Researcher: The surface this antibody Fv covers combines a helix, strands and neighbouring loops of a DUF6894 domain-containing protein from Aureimonas.

The target sequence is: MPRYFFQVSGDTLHVDREGRLLDDDEAAWSLAITSTGELLRDIDGRMPSRAEILTTVTNERGAALISLRFTAERFPPVMP

The starting antibody is: VH: EVQLVESGGDLVKPGGSLKLSCAASGFTFSNYAMSWVRQTPDKRLEWVATILDDGVSTYYPDTVKGRFTISRDNAKNTLYLQMSSLKSEDTAMYYCTRAKGRFFPYGGIMAYWGQGTSVTVSS VL: NIMMTQSPSSLAVSAGEKVTMNCKSSQSLGDEGSLIIPLAWYQQKPGQSPKLLIYWASFRESGVPDRFTGSGSGTDFTLTISSVQTEDLAVYYCHQSLSYPSHTFGGGTKLEIK

Here is the predicted structure of the unmutated complex.
Amino acid sequence: MPRYFFQVSGDTLHVDREGRLLDDDEAAWSLAITSTGELLRDIDGRMPSRAEILTTVTNERGAALISLRFTAERFPPVMP
Amino acid sequence: EVQLVESGGDLVKPGGSLKLSCAASGFTFSNYAMSWVRQTPDKRLEWVATILDDGVSTYYPDTVKGRFTISRDNAKNTLYLQMSSLKSEDTAMYYCTRAKGRFFPYGGIMAYWGQGTSVTVSS
Amino acid sequence: NIMMTQSPSSLAVSAGEKVTMNCKSSQSLGDEGSLIIPLAWYQQKPGQSPKLLIYWASFRESGVPDRFTGSGSGTDFTLTISSVQTEDLAVYYCHQSLSYPSHTFGGGTKLEIK
Repeated sequence: MPRYFFQVSGDTLHVDREGRLLDDDEAAWSLAITSTGELLRDIDGRMPSRAEILTTVTNERGAALISLRFTAERFPPVMP
Repeated sequence: EVQLVESGGDLVKPGGSLKLSCAASGFTFSNYAMSWVRQTPDKRLEWVATILDDGVSTYYPDTVKGRFTISRDNAKNTLYLQMSSLKSEDTAMYYCTRAKGRFFPYGGIMAYWGQGTSVTVSS
Repeated sequence: NIMMTQSPSSLAVSAGEKVTMNCKSSQSLGDEGSLIIPLAWYQQKPGQSPKLLIYWASFRESGVPDRFTGSGSGTDFTLTISSVQTEDLAVYYCHQSLSYPSHTFGGGTKLEIK
């Protein structure tokens, strides 16, 4: 069972140091998508006017397998 | 409704062993990281073990490493804590906890707690 | 190891008063403006298990009354109860999970109602 390491960049600094055993790359893909969706749902309207959330997945050899990038931007005259 | 029910707490002598159980219901048990947290008589909370949803990745603080083993049986929806070489400082109420969500950043949030089971280590 | 220090260790207030309690970590849990700061607050009423109140420093768990507000960043965090109710009598614990799966709890703040 391969091990995969997940990171969400932005203001979450750290830490899937131990990784997660998953069946294959498709399971890692599915988990990355599901997890990013849950995070976005919970952030909801607290999203900054300009934001980026980057979820990355690497394998045991350190190779990048998956990158999910969510970007949000609100244009003027949107006021806080 | 998420429910966590601990059992197996007892009075044991120093050097003894004890196995705690936590019966889980109301959620897909195999999807979540589970932890044991103990509360000592002075009311301090101390994390003692975590097992990830994969059932093999386990983690312990130095205070119990080598003496305690966390395990899970996903078919029985049950979490276990095998304790050995028990010391008086292991006297505590032991709580089973479930993570808020499946993935970081939710995995570190202990959203659900059982009622606890009491362990007393005394001669 | 990230140490968590809570203050005061206990306090007593009258119902309806505002209460602020503090939690300090030995290292930063995330910068000001971060949405995901691995800091949580738990409430433990007498004879009960701990209950999650606040996660990511400022997000209220479902069912937690609006009078509970978490705030802070870096190393300094507060839990505020805007108008204390008699049922708020409890010990309040802060907790960090920056080094998940490792966890550290503060020593607790005991709130009593006069």

Numbering is sequential along each chain, and heavy and light mark the antibody's residues. How are mutations judged?

Modeller: Structures and binding effects alike come from computation, and none is measured. Each trial is compared with the parent, the best design so far.

Researcher: Heavy Ala33, in CDR-H1, has no stable contact with the target. What does A33D do?

Modeller: Computed binding goes up, and the mutation is kept. The aspartate forms a salt bridge with target Arg20, and that charge pairing probably explains the gain in this parent.

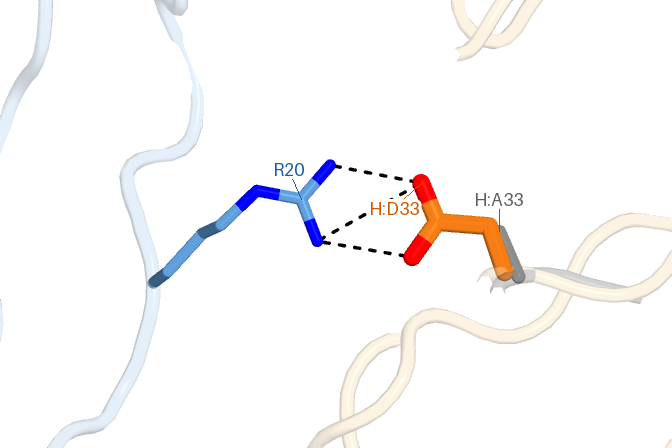
Heavy A33D beside target Arg20, with the old side chain gray, the new one orange and the target's residues blue. Only one of the repeated predictions is pictured each time, with dashes for its possible hydrogen bonds; only those that persist from model to model count as bonds in the text.

Researcher: Heavy Phe103, in CDR-H3, rests against target Phe6 and Leu31. What about F103N?

Modeller: The modelled interaction gets stronger, making this the parent. Asparagine still touches target Leu31 and hydrogen-bonds to target Arg20, while light Pro38 and Trp56 gain contacts. A small, neutral polar group may suit this partly charged spot better than a ring.

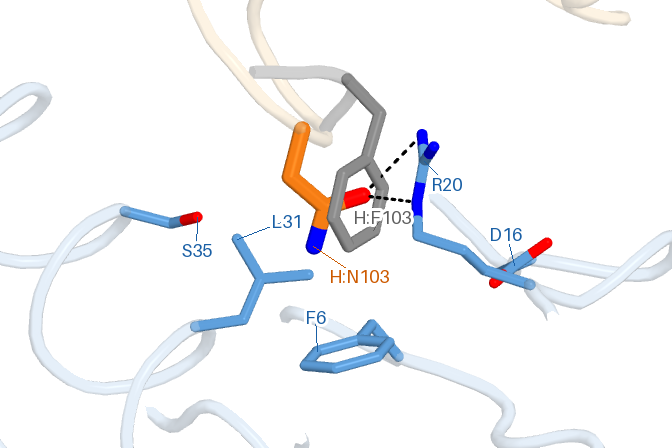
Heavy F103N with target Phe6, Asp16, Arg20, Leu31 and Ser35.

Researcher: Heavy Lys100 only grazes target Asp42. How does K100R fare?

Modeller: Computed binding is about level, so the parent stays. Arginine makes a salt bridge with target Asp42, but light-chain contacts with target His14 and Glu18 disappear, perhaps cancelling the benefit.

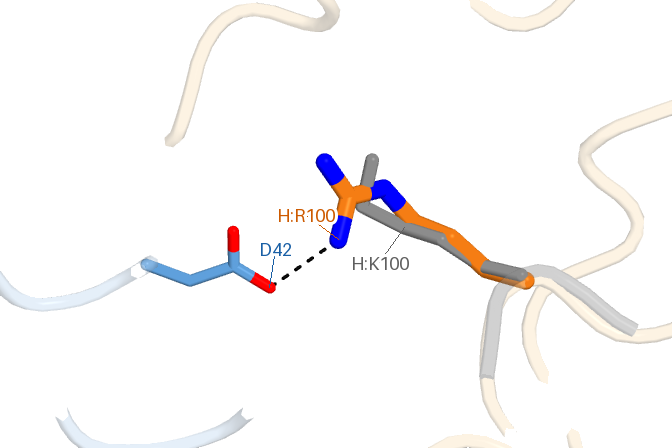
Heavy K100R with target Asp42.

Researcher: Take heavy F104D/light S58A. Heavy Phe104 lies against target Val8 and His14, and light Ser58 hydrogen-bonds to target Arg46 through both backbone and side chain.

Modeller: The pair is expected to hurt and is dropped. Aspartate still touches target His14 but brings negative charge near target Asp16, and alanine retains only the backbone bond. Repulsion, reduced packing or the missing hydroxyl could each be responsible.

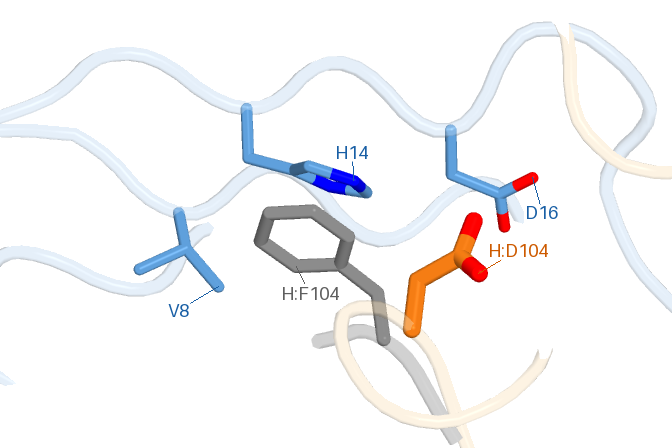
Heavy F104D with target Val8, His14 and Asp16.

Researcher: And heavy Y106W/light L35Y? Heavy Tyr106 touches and hydrogen-bonds to Glu38, Leu39 and Asp42 on the target helix. Light Leu35 meets target Asp11, Ile43 and Pro48.

Modeller: Computed binding goes down, so neither is kept. Tryptophan preserves the bond to target Asp42 but loses those to the helix backbone, while the new tyrosine trades target Asp11 for Ile53. The lost bonds may matter, though the trial cannot separate the mutations.

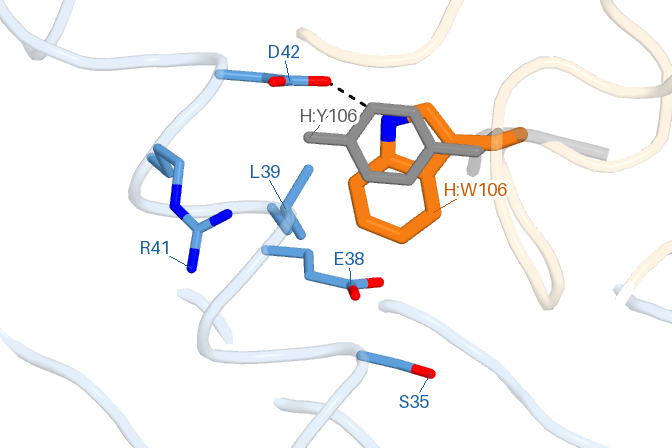
Heavy Y106W with target Ser35, Glu38, Leu39, Arg41 and Asp42.

Researcher: What if that same helix-binding tyrosine changes alone, as heavy Y106R?

Modeller: The modelled interaction hardly changes, and tyrosine stays. Arginine forms salt bridges with target Glu38 and Asp42, which plausibly compensate for the lost backbone bonds and packing against target Leu39.

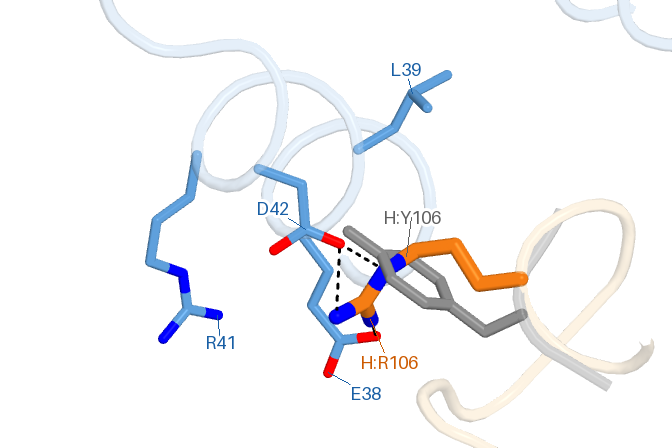
Heavy Y106R with target Glu38, Leu39, Arg41 and Asp42.

Researcher: Light Pro101, in CDR-L3, sits against target Glu18. What comes of P101L?

Modeller: It is expected to make little difference and is set aside. Leucine touches the same glutamate, whose charge probably offers little to a larger hydrocarbon.

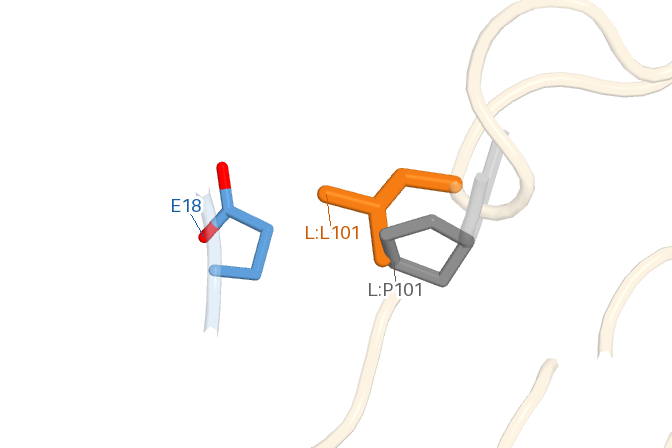
Light P101L with target Glu18.

Researcher: Light Phe59, in CDR-L2, leans on target Ile43 and Arg46. What does F59K do?

Modeller: The modelled interaction gets weaker, so phenylalanine remains. Lysine leaves both partners for target Asp42, bonding to its backbone, and light-chain contacts with target His14 are lost. A ring likely covers this patch better than a flexible chain that shares the arginine's charge.

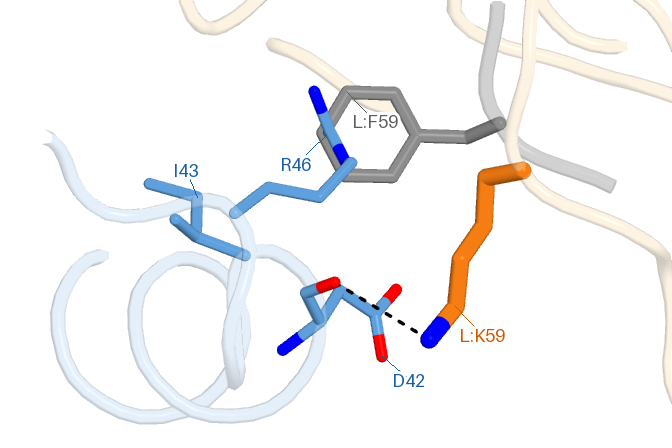
Light F59K with target Asp42, Ile43 and Arg46.

Researcher: Light Leu98 just brushes target His14. How about L98V?

Modeller: Computed binding holds roughly steady, and the parent stands. Valine touches target Leu13, while light Ile36 loses its backbone bond to target His14, possibly an even trade.

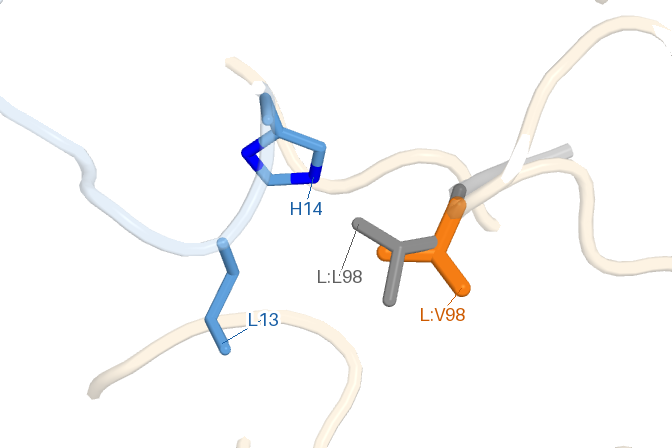
Light L98V with target Leu13 and His14.

Researcher: Back at light Phe59, against target Ile43 and Arg46, what does F59Y give?

Modeller: The modelled interaction is about as strong, so the mutation is not adopted. Tyrosine keeps both contacts, which suggests that the ring matters and the hydroxyl adds little.

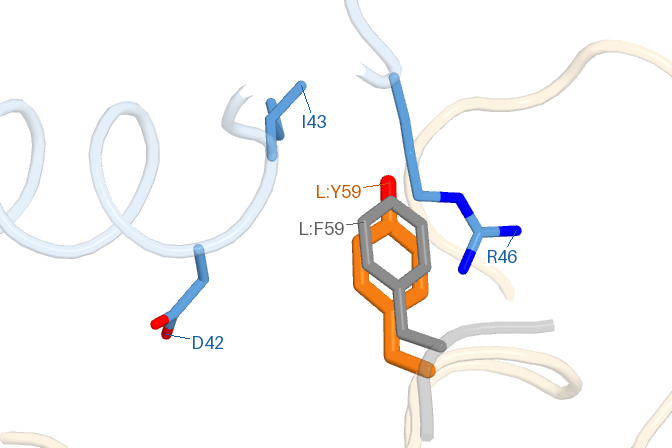
Light F59Y with target Asp42, Ile43 and Arg46.

Researcher: Light Trp56 covers target Leu39 and Asp42. What happens with W56F?

Modeller: Computed binding scarcely moves, and tryptophan stays. The smaller ring only skims those residues, but heavy Asn103 and Phe104 gain packing elsewhere, which may make up for it.

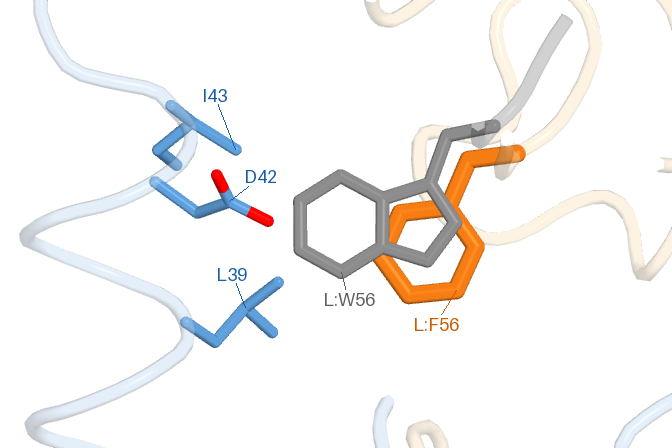
Light W56F with target Leu39, Asp42 and Ile43.

Researcher: Light Tyr55, in the framework, has marginal contact with target Asp42. And Y55Q?

Modeller: That is expected to hurt and is discarded. Glutamine's contact is equally marginal, so direct contacts do not explain the result. Light Leu35 loses touch with target Ile43, hinting that the tyrosine supports neighbouring loops.

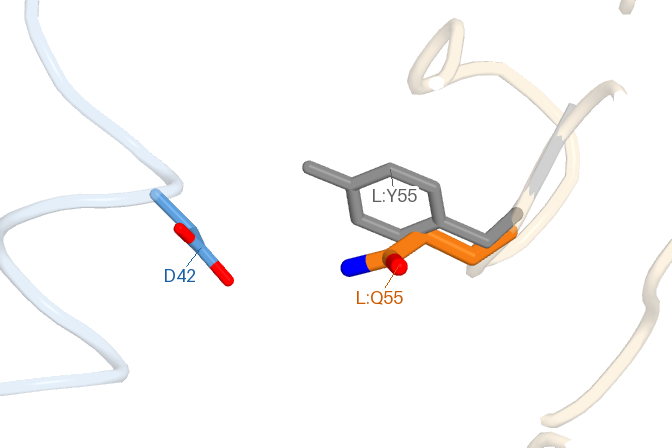
Light Y55Q with target Asp42.

Researcher: Heavy Pro105, in CDR-H3, hardly reaches target Leu39. What follows from P105L?

Modeller: Computed binding goes up, and this becomes the parent. Leucine contacts target Val8, His14 and Leu39, probably filling a largely nonpolar space between strands and helix. Heavy Phe104 also gains target Phe6 and Val15, and the backbone of heavy Asn103 bonds to target Glu38.

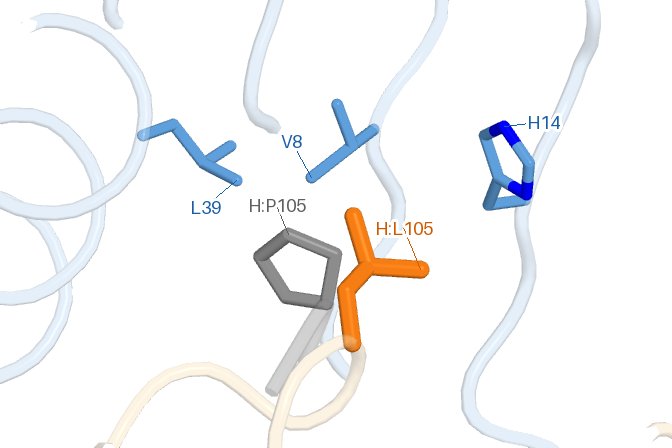
Heavy P105L with target Val8, His14 and Leu39.

Researcher: Consider heavy R102M/N103E. Heavy Arg102 touches target Leu31, and heavy Asn103 now lies against target Ser35 and Leu39, bonding to the serine's backbone. Both use their own backbones to bond to target Glu38.

Modeller: The modelled interaction gets much weaker, and the pair is rejected. The antibody shifts on the target, and both bonds to target Glu38 vanish. Methionine touches target Arg20 and Leu31, while glutamate pairs with that arginine but sits close to target Asp16. Repulsion and lost helix bonds are plausible causes, though neither mutation can be blamed alone.

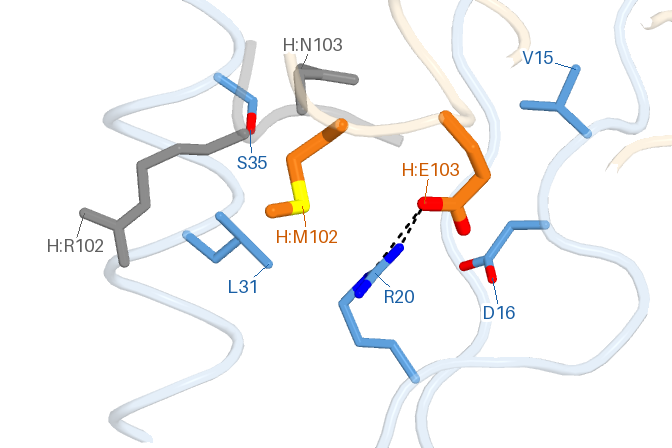
Heavy R102M/N103E, with the old binder laid onto the new pose, near target Val15, Asp16, Arg20, Leu31 and Ser35.

Researcher: What about heavy D33E/K100R? Heavy Asp33 has its salt bridge with target Arg20, and heavy Lys100 still grazes target Asp42.

Modeller: Together they are expected to help, and both enter the parent. Arginine bridges to target Asp42 despite the nearby positive charge of target Arg41. Glutamate has no lasting contact, and heavy Asp53 also loses its bridge to target Arg20, so the contacts do not fully explain the gain. Since K100R alone is about neutral in an earlier parent, the benefit may depend on the combination or on heavy Leu105.

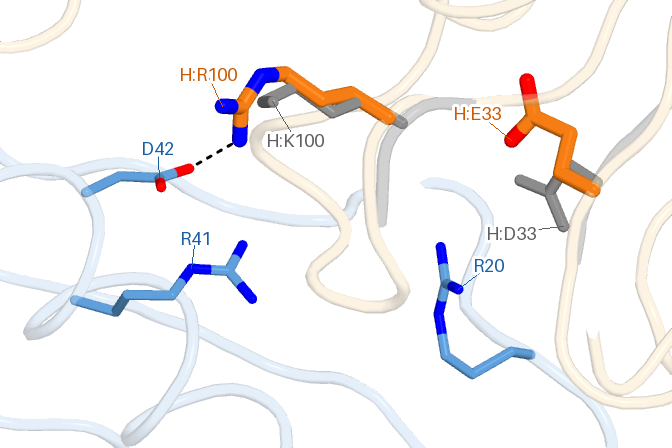
Heavy D33E/K100R with target Arg20, Arg41 and Asp42.

Researcher: Light Pro101 still rests on target Glu18. How does P101R compare?

Modeller: Computed binding is essentially unchanged, so proline stays. Arginine forms a salt bridge with that glutamate, and light Tyr100 gains contacts with target Glu18 and Arg20. The cost of taking charges out of water may offset these additions.

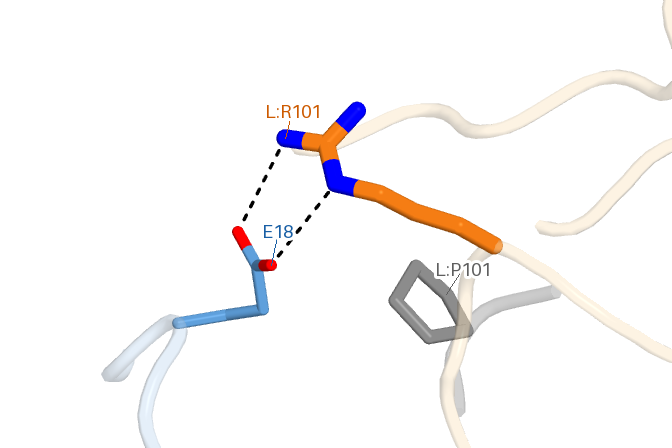
Light P101R with target Glu18.

Researcher: Light Ser58 holds target Arg46 through backbone and side-chain hydrogen bonds. What does S58P do?

Modeller: Computed binding goes down sharply, and serine is retained. Proline touches the arginine and keeps the backbone bond, but has no hydroxyl. Light Tyr55 loses a bond to target Asp42, and heavy Asn103 and Tyr106 lose contact with target Leu39. The missing hydroxyl may count, as in the trial containing light S58A, and proline's rigidity may also distort the loop.

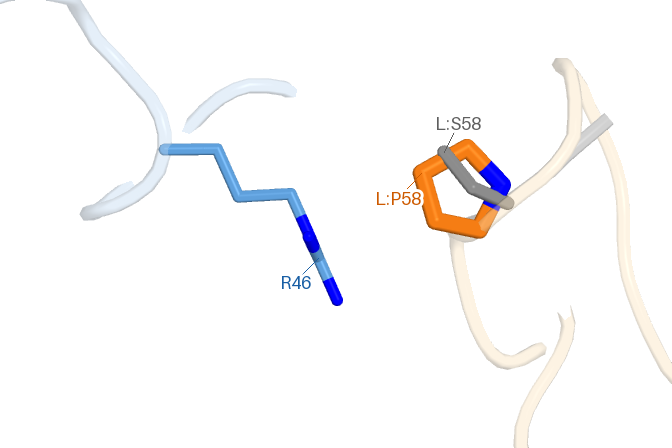
Light S58P with target Arg46.

Researcher: Which design comes out best overall?

Modeller: The one carrying heavy A33E/K100R/F103N/P105L, with the light chain unchanged. Its computed binding is far stronger than the starting antibody's, and its interface is predicted with confidence.

Its sequence is: VH: EVQLVESGGDLVKPGGSLKLSCAASGFTFSNYEMSWVRQTPDKRLEWVATILDDGVSTYYPDTVKGRFTISRDNAKNTLYLQMSSLKSEDTAMYYCTRARGRNFLYGGIMAYWGQGTSVTVSS VL: NIMMTQSPSSLAVSAGEKVTMNCKSSQSLGDEGSLIIPLAWYQQKPGQSPKLLIYWASFRESGVPDRFTGSGSGTDFTLTISSVQTEDLAVYYCHQSLSYPSHTFGGGTKLEIK

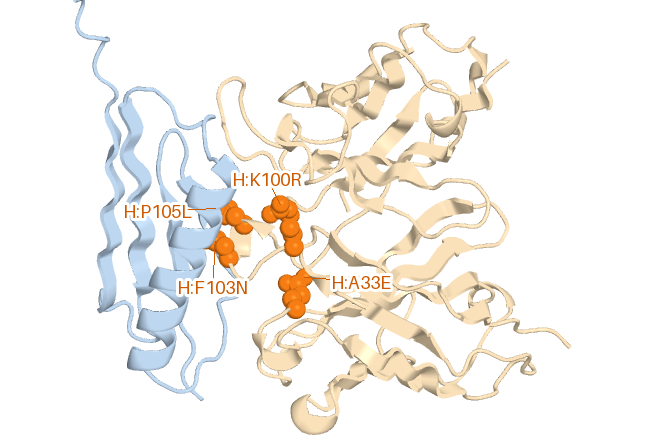
The whole final complex, with the target pale blue, the binder pale orange and side chains that differ from the start as orange spheres.

Researcher: So what does this target want from a binder?

Modeller: The predictions favor a CDR-H3 that spans strands and helix. Hydrophobic side chains suit heavy 104 and 105, where phenylalanine and leucine together cover target Phe6, Val8, His14, Val15 and Leu39. Along the helix, they favor a small, neutral hydrogen-bonding residue at heavy 103, tyrosine or arginine at heavy 106, and arginine at heavy 100 facing target Asp42, when accompanied by glutamate at heavy 33.

On the light chain, they favor serine at 58 and an aromatic ring at 59 against target Arg46, with tyrosine at 55. Light 56, 98 and 101 tolerate the replacements tried. The predictions argue against proline at light 58, lysine at light 59 and glutamine at light 55. Less certainly, because the evidence comes from paired mutations, they disfavor acidic side chains near target Asp16. A new salt bridge does not reliably raise computed binding here, so it needs weighing against the packing and hydrogen bonds it displaces.